Side-chain substitutions in a minibinder against a radical SAM core domain-containing protein

The target was a radical SAM core domain-containing protein from the Terrabacteria group, with the sequence: MTVSTVGLVPAMRRLAGEGLSVTLALSLHAPDDELRDELVPVNQRWKVAEVLDAAWDYASRTGRRVSVEYAMIRDVNDQPWRADLLGRLLSGRLAHVNLIPLNPTPGSRWDASPKPVEREFVRRLREAGVSTTVRDTRGGR

The starting minibinder, 67 residues long, had the sequence: QDFLRFYFYLIQLFELLSEEEAKEKFFKLAEIHGIHDKEEIERIFEEGKELYKKGGLEAFFKLIRNQ

Predicted starting complex, target first:
Amino acid sequence: MTVSTVGLVPAMRRLAGEGLSVTLALSLHAPDDELRDELVPVNQRWKVAEVLDAAWDYASRTGRRVSVEYAMIRDVNDQPWRADLLGRLLSGRLAHVNLIPLNPTPGSRWDASPKPVEREFVRRLREAGVSTTVRDTRGGR
Amino acid sequence: QDFLRFYFYLIQLFELLSEEEAKEKFFKLAEIHGIHDKEEIERIFEEGKELYKKGGLEAFFKLIRNQ
């Protein structure tokens, strides 16, 4: 079973102590505070470093790997330097990166990252020693 | 269950944001995760809101323990 968080640190620390058999999925979507402050408003209260510290607390207390969720958004968060930064932040940690290609809906202002950009993002994360997969979307309905 | 993963997220949104802001953010997140049926997204949102009213994180932990 998987539960998702945007990085409300007190809730993450509460979950770590509950003795539940769940995987924590952190909706990170950016490795830098400049972008994450814009994409994920909770980042204004708990910065990337604090959110990741809570993720590592979860992993340490539960023995469970944290899934780091990262939507691949064309020209927003898919730059190679962000892959490098994410790799540095996660290297050596009990974590897995799940890259989520967008499946754009009609009228969405966001577009999916091009496949070559996605592949380079994956390559850089893996070179940093970070376990990474690209998740298929659930499909349109 | 996929919808259970979103209740923890929704409770966090309701702690931080107005209902209208939480709904806007949740719809964007749901689309990122591949849920495109707007009626389904609305239903999950309303279920998370009811769970928040019942007791927030405590209600969520009880729900998960009964799974």
């Amino acid at each position: 079973m998987t539960v998702s968080t945007v990085g409300l640190v007190p809730a993450m620390r509460r979950l770590a102590g509950e003795g539940l058999s769940v995987t924590l999925a952190l909706s990170l979507h950016a490795p830098d505070d400049e972008l994450r402050d814009e994409l994920v408003p909770v980042n204004q209260r708990w910065k990337v470093a604090e959110v990741l510290d809570a993720a590592w607390d979860y992993a340490s207390r539960t023995g469970r790997r944290v899934s780091v969720e990262y939507a691949m958004i064309r020209d927003v968060n898919d730059q190679p330097w962000r892959a490098d930064l994410l790799g540095r932040l996660l290297s050596g940690r009990l974590a897995h990166v799940n890259l989520i290609p967008l499946n754009p809906t009609p009228g969405s202002r966001w577009d999916a990252s091009p496949k070559p950009v996605e592949r380079e993002f994956v390559r850089r994360l893996r070179e940093a020693g970070v376990s990474t997969t690209v998740r298929d979307t659930r499909g349109g309905r | 269950q996929d919808f259970l993963r979103f209740y923890f997220y929704l409770i966090q949104l309701f702690e931080l944001l107005s209902e209208e802001e939480a709904k806007e953010k949740f719809f964007k997140l749901a689309e990122i995760h591949g849920i495109h049926d707007k009626e389904e997204i609305e239903r999950i949102f309303e279920e998370g809101k009811e769970l928040y009213k019942k007791g927030g994180l405590e209600a969520f932990f009880k729900l998960i323990r009964n799974q």

All structures were computed rather than measured, so every effect on binding is a prediction.

The first round introduced F8S+L57Q into the binder. Phe8, in helix 1, had rested against target Val3, Thr5, Ala11 and Leu15, and Leu57, in helix 4, against target Ala11. Predicted binding was reduced, and the starting design remained the parent sequence. The variant could not be placed on the target with confidence. Polar side chains probably suited this largely hydrophobic patch poorly, although the two effects could not be separated.

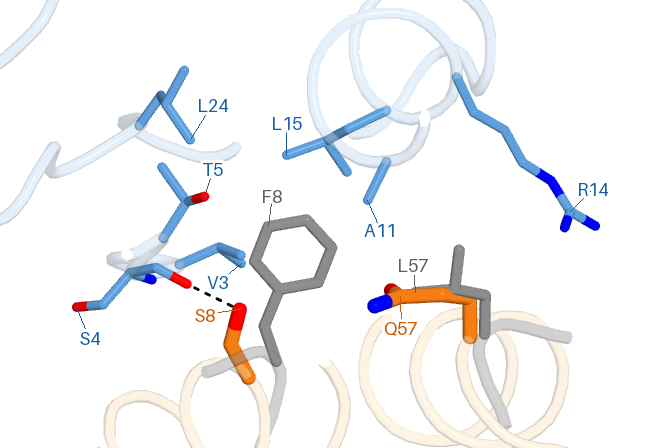
F8S+L57Q near target Val3, Thr5, Ala11 and Leu15, with old side chains gray, new ones orange and target residues blue. These views use one predicted model apiece and draw its polar contacts as dashes; the discussion ignores those that don't recur across predictions.

The second round made L29E in helix 2, where the leucine had only grazed target Ser27 and His29. The variant showed a large gain in predicted affinity and became the parent sequence. Glu29 hydrogen bonded to both residues, and new packing appeared elsewhere, including binder Ile32 against target His29. A carboxylate can accept hydrogen bonds from a hydroxyl and an imidazole, which probably explained its advantage over leucine.

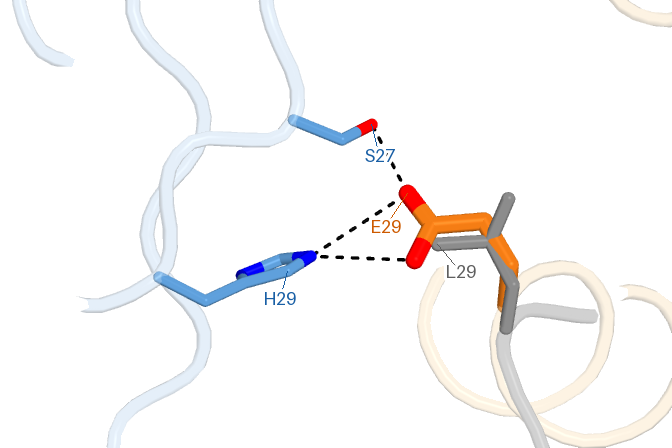
L29E beside target Ser27 and His29.

Round three combined E29Q+G48S. Binder Glu29 had bonded to target Ser27 and His29, while Gly48, in helix 3, had made no lasting contact. The modelled interface was far less favorable than that of the parent sequence, which was kept. Gln29 bonded only to Ser27, and Ser48 stayed clear of the target. Losing the charge and the His29 bond was the likelier cause, though a cost from G48S could not be excluded.

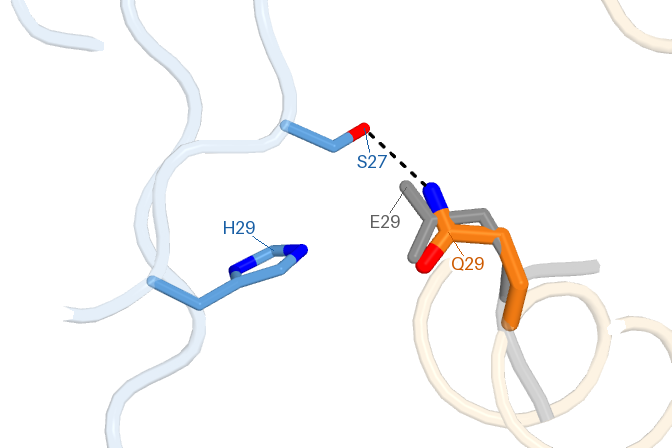
E29Q beside target Ser27 and His29.

In round four, F8W enlarged the binder ring that lay against target Val3, Thr5, Ala11 and Leu15. This binder was predicted to bind far more weakly than the parent sequence and was discarded. Trp8 kept those contacts and reached target Ser4 and Leu24, but hydrogen bonds from binder Tyr9 and Gln12 to the target backbone disappeared. The larger ring may have displaced helix 1.

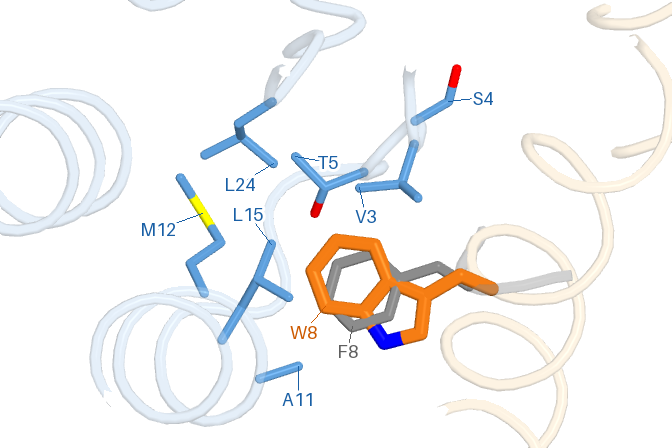
F8W among target Val3, Ser4, Thr5, Ala11, Leu15 and Leu24.

Round five changed helix 2 through K25Q+K28W. Lys25 had hydrogen bonded to the backbone of target Leu39, and Lys28 had sat near the similarly charged target Arg109. The variant was expected to bind more tightly, and both substitutions entered the parent sequence. Gln25 only brushed target Leu39, Val40 and Pro41, whereas Trp28 packed against target His29, Ile73 and Trp110. Exchanging charge repulsion for aromatic packing plausibly helped, but neither substitution was tested alone.

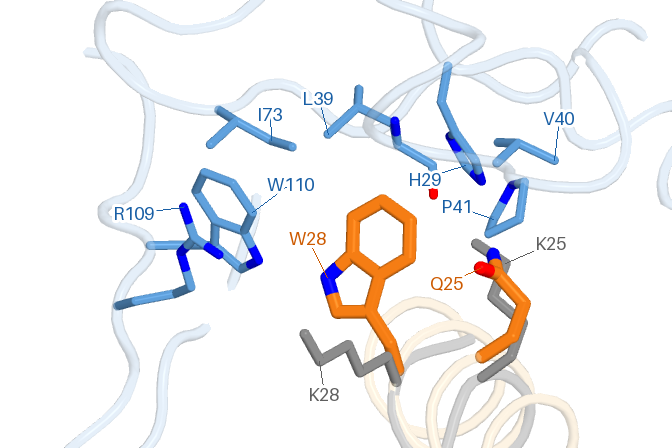
K25Q+K28W near target His29, Leu39, Ile73, Arg109 and Trp110.

Round six made L13H in helix 1, where the leucine had touched target Val6. Computed binding was reduced, and the substitution was dropped. His13 still met Val6, but binder Tyr9, Gln12 and Glu15 lost packing against target Thr5, Val6 and Leu8, respectively. The differently shaped side chain may have unsettled its neighbors along the helix.

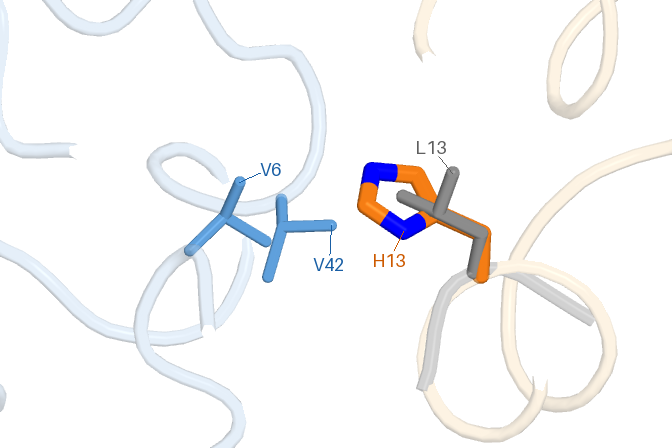
L13H near target Val6 and Val42.

In round seven, E29A removed the binder carboxylate that bonded to target Ser27 and His29. The result was a loss of predicted affinity, so the glutamate stayed. Ala29 made no persistent contact, and binder Trp28 parted from target Ile73. This single substitution supported the inference that the hydrogen bonds at position 29 contributed to the interface.

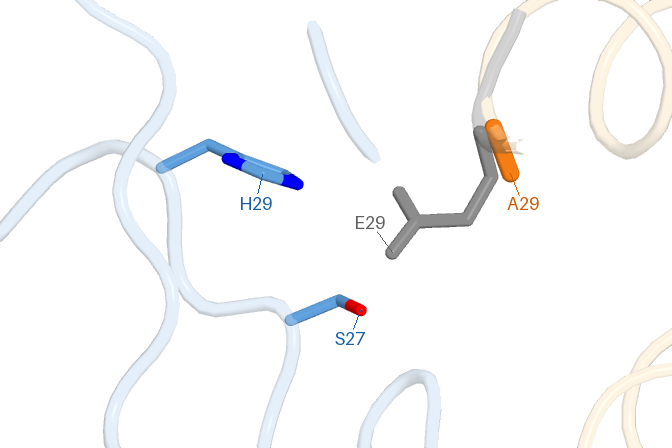
E29A beside target Ser27 and His29.

Round eight tested F8D, replacing the binder ring that covered target Val3, Thr5, Ala11 and Leu15. The predicted interface was far poorer than that of the parent sequence, and Phe8 was retained. Asp8 touched only Val3. A short, charged side chain probably left the patch uncovered while paying a penalty for shedding water beside nonpolar groups.

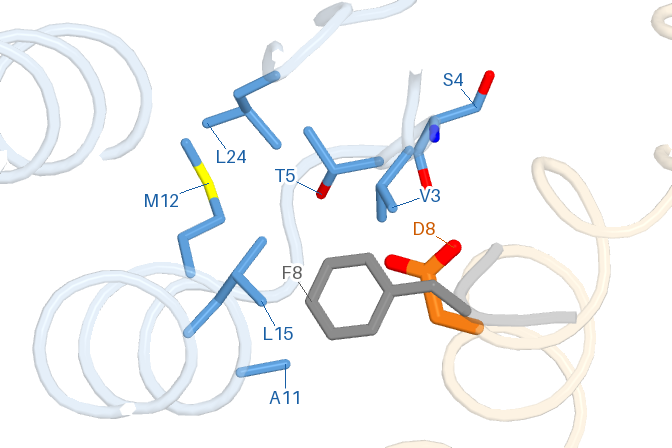
F8D among target Val3, Thr5, Ala11 and Leu15.

Round nine introduced L13M at the binder leucine adjoining target Val6. This variant was predicted to bind far more weakly and was set aside. Met13 reached both Val6 and target Val42, yet binder Gln12 and Glu15 lost their packing on target Val6 and Leu8, as they had with histidine. The branched shape of leucine seemed to matter more than hydrophobicity alone, although the contacts did not explain the size of the loss.

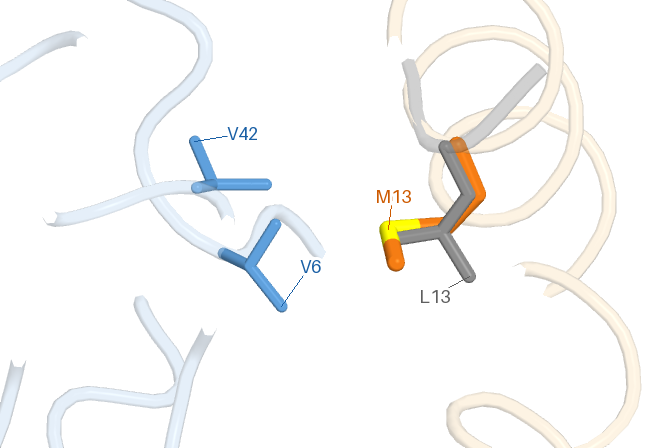
L13M near target Val6 and Val42.

Round ten made Q12L in helix 1. Gln12 had hydrogen bonded to target Thr5 and the backbone of Leu8 while packing against Thr5, Val6, Leu8 and Ala11. Binding was expected to be much looser, and the parent sequence stood. Leu12 kept only the packing against Leu8 and Ala11. Despite its nonpolar side chains, this stretch of the target apparently called for a hydrogen-bonding partner.

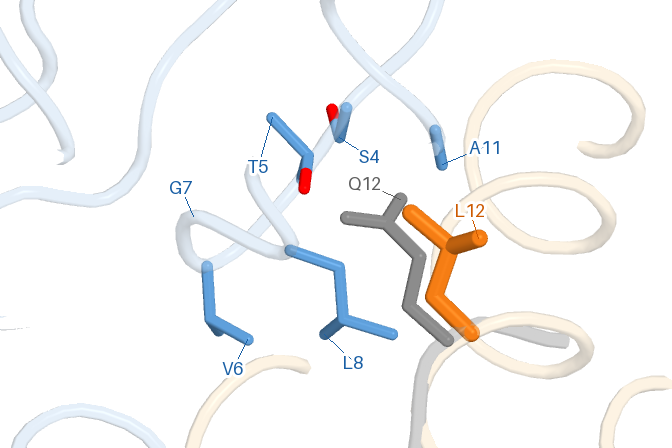
Q12L beside target Thr5, Val6, Leu8 and Ala11.

In round eleven, I32V shortened a helix 2 side chain that had contacted target His29, Ala71 and Ile100. Predicted binding was essentially unchanged, and the substitution was not carried forward. Val32 lost His29, kept Ala71 and Ile100, and formed a backbone hydrogen bond with target Arg135. The position appeared to tolerate a slightly smaller branched residue.

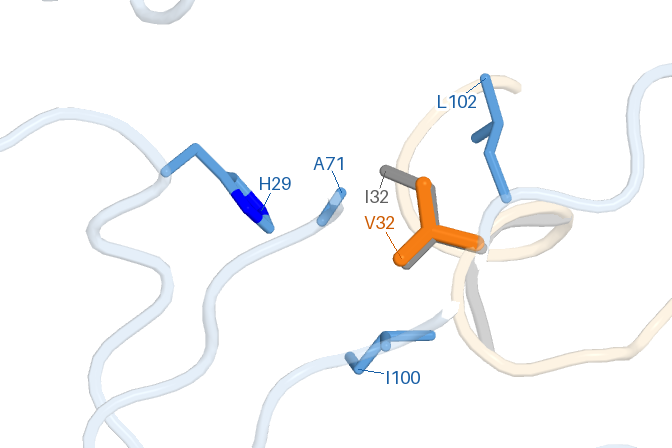
I32V near target His29, Ala71 and Ile100.

Round twelve tested Q12E, placing a charge on the binder side chain that bonded to target Thr5 and the Leu8 backbone. The variant gained predicted affinity and became the parent sequence. Glu12 preserved both bonds and added one to the backbone of target Val6, while giving up packing on Ala11. Binder Leu57 also reached target Arg14. Backbone amides in a loop can donate hydrogen bonds to a carboxylate, which probably favored glutamate here.

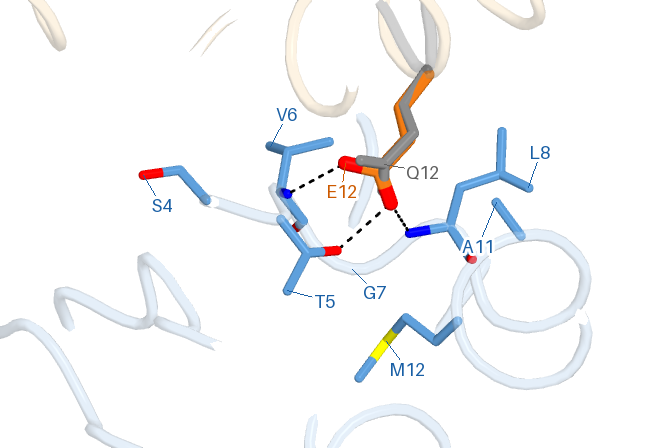
Q12E beside target Thr5, Val6, Gly7 and Leu8.

Round thirteen made H33E in helix 2, where the histidine had hydrogen bonded to target Arg135, partly through backbone atoms. The modelled interface was about as favorable as that of the parent sequence, which kept His33. Glu33 formed a salt bridge with Arg135 but also lay close to target Glu69. Attraction and repulsion may have roughly cancelled.

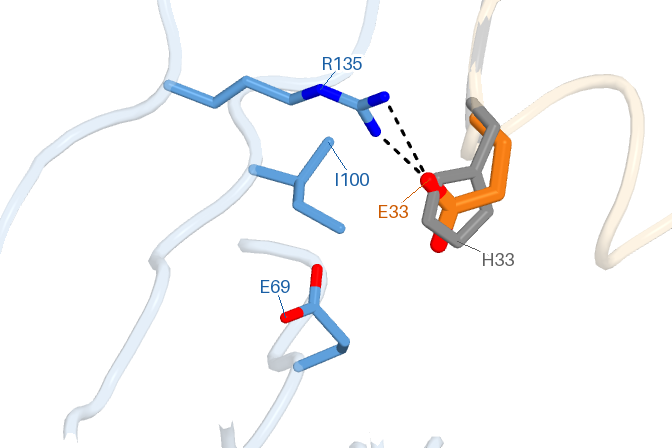
H33E near target Glu69, Ile100 and Arg135.

Round fourteen combined E15N+L16M in helix 1. Both original residues had touched target Leu8, and Leu16 had also met target Val42. This binder was predicted to bind about as strongly as the parent sequence, and neither substitution was adopted. Asn15 scarcely reached Leu8, while Met16 kept the contacts of leucine and added target Arg45. Either both changes mattered little or their effects offset each other.

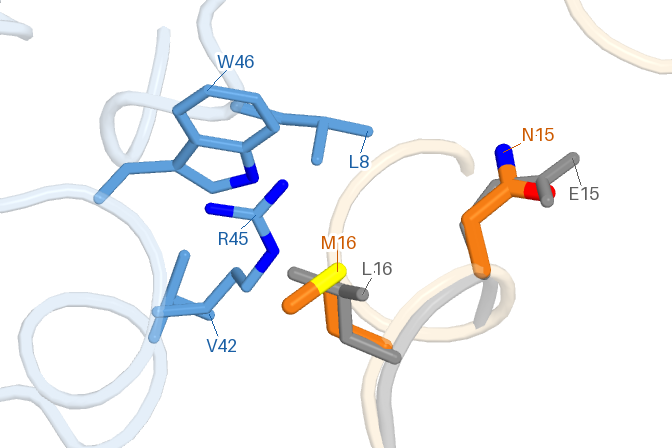
E15N+L16M near target Leu8, Val42 and Arg45.

In round fifteen, E31P replaced a helix 2 glutamate that had made only glancing contact with target Thr105. Expected binding was on par with the parent sequence, which was left as it was. Pro31 had no consistent target contact, and packing shifted elsewhere, with binder Leu57 leaving target Arg14 and binder Phe6 meeting target Ser4. Proline often disrupts helices, but this peripheral position seemed to accommodate it.

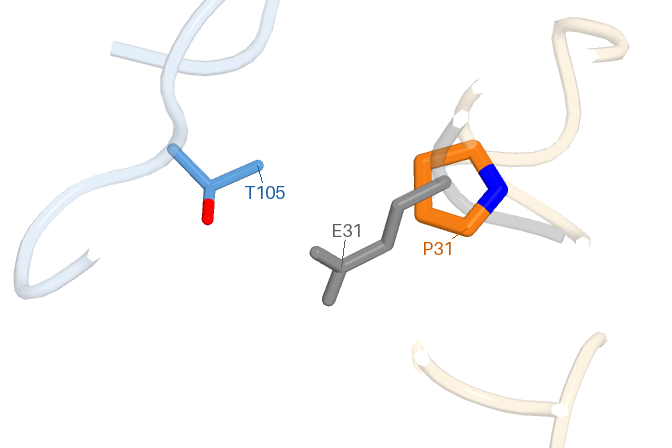
E31P near target Thr105.

Round sixteen introduced E12M at the binder glutamate that bonded to target Thr5 and the backbone of Val6 and Leu8. Predicted binding was greatly reduced, and Glu12 was retained. Met12 lay against target Thr5, Leu8 and Ala11 without any of those bonds. As with leucine, nonpolar packing apparently could not replace them.

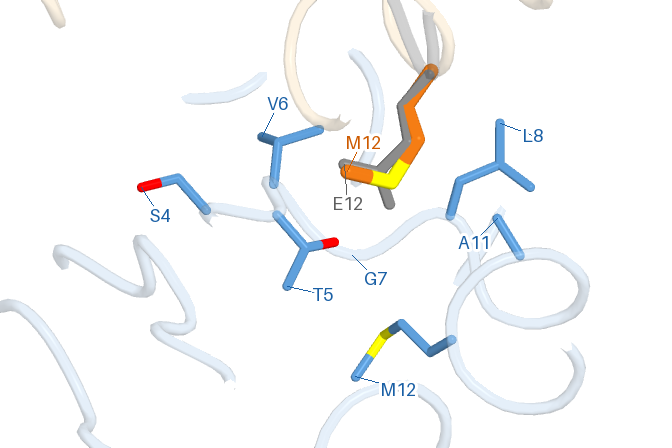
E12M beside target Thr5, Val6, Leu8 and Ala11.

Round seventeen restored two starting residues through E12Q+E29L. Binder Glu12 had bonded to target Thr5, Val6 and Leu8, and Glu29 to target Ser27 and His29. The variant showed a large loss of predicted affinity and was rejected. Gln12 bonded to target Thr5 and the backbone of Ser4 and Leu8, but no longer to Val6, and Leu29 merely skimmed Ser27. The loss could not be apportioned, but it agreed with the earlier predicted gain from each glutamate.

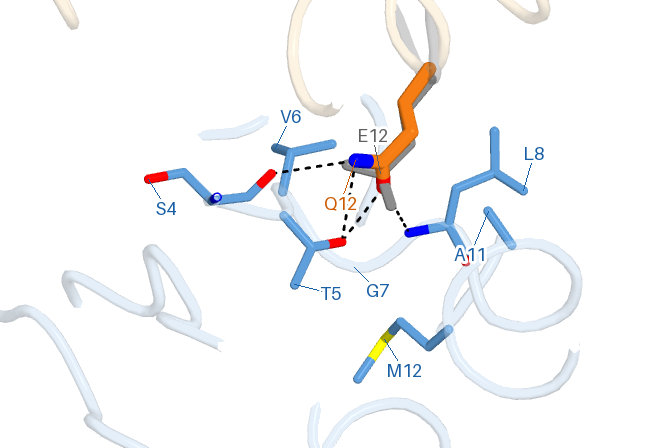
E12Q beside target Ser4, Thr5, Val6 and Leu8.

The best design overall carried Q12E+K25Q+K28W+L29E, had a confidently modelled interface and was predicted to bind far better than the starting design. Its sequence was: QDFLRFYFYLIELFELLSEEEAKEQFFWEAEIHGIHDKEEIERIFEEGKELYKKGGLEAFFKLIRNQ

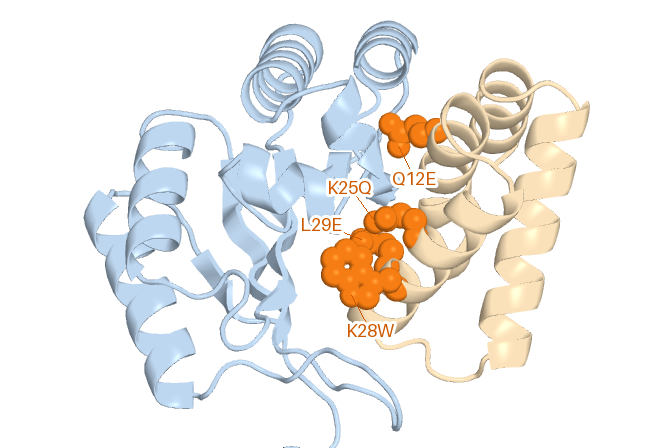
The final complex, with the target pale blue, the binder pale orange and the side chains of Q12E+K25Q+K28W+L29E as orange spheres.

Taken together, the predictions favored a binder with glutamates at positions 12 and 29, the first bonding to target Thr5 and the adjoining loop backbone, the second to target Ser27 and His29. They favored phenylalanine at binder position 8, over target Val3, Ala11 and Leu15, and leucine at position 13, against target Val6. Binder Trp28, which finally packed against target His29, Leu39, Ile73 and Trp110, was favored together with Gln25 over the original lysines. Binder positions 15, 16, 31, 32 and 33 tolerated the substitutions tried without benefiting from them.

The changes to avoid, by these predictions, were nonpolar residues at binder positions 12 and 29, small polar or bulkier residues at position 8, and histidine or methionine at position 13. Reaching more of the target was not sufficient, since the favored side chains were those that matched the local chemistry and left the main contacts of their neighbors intact.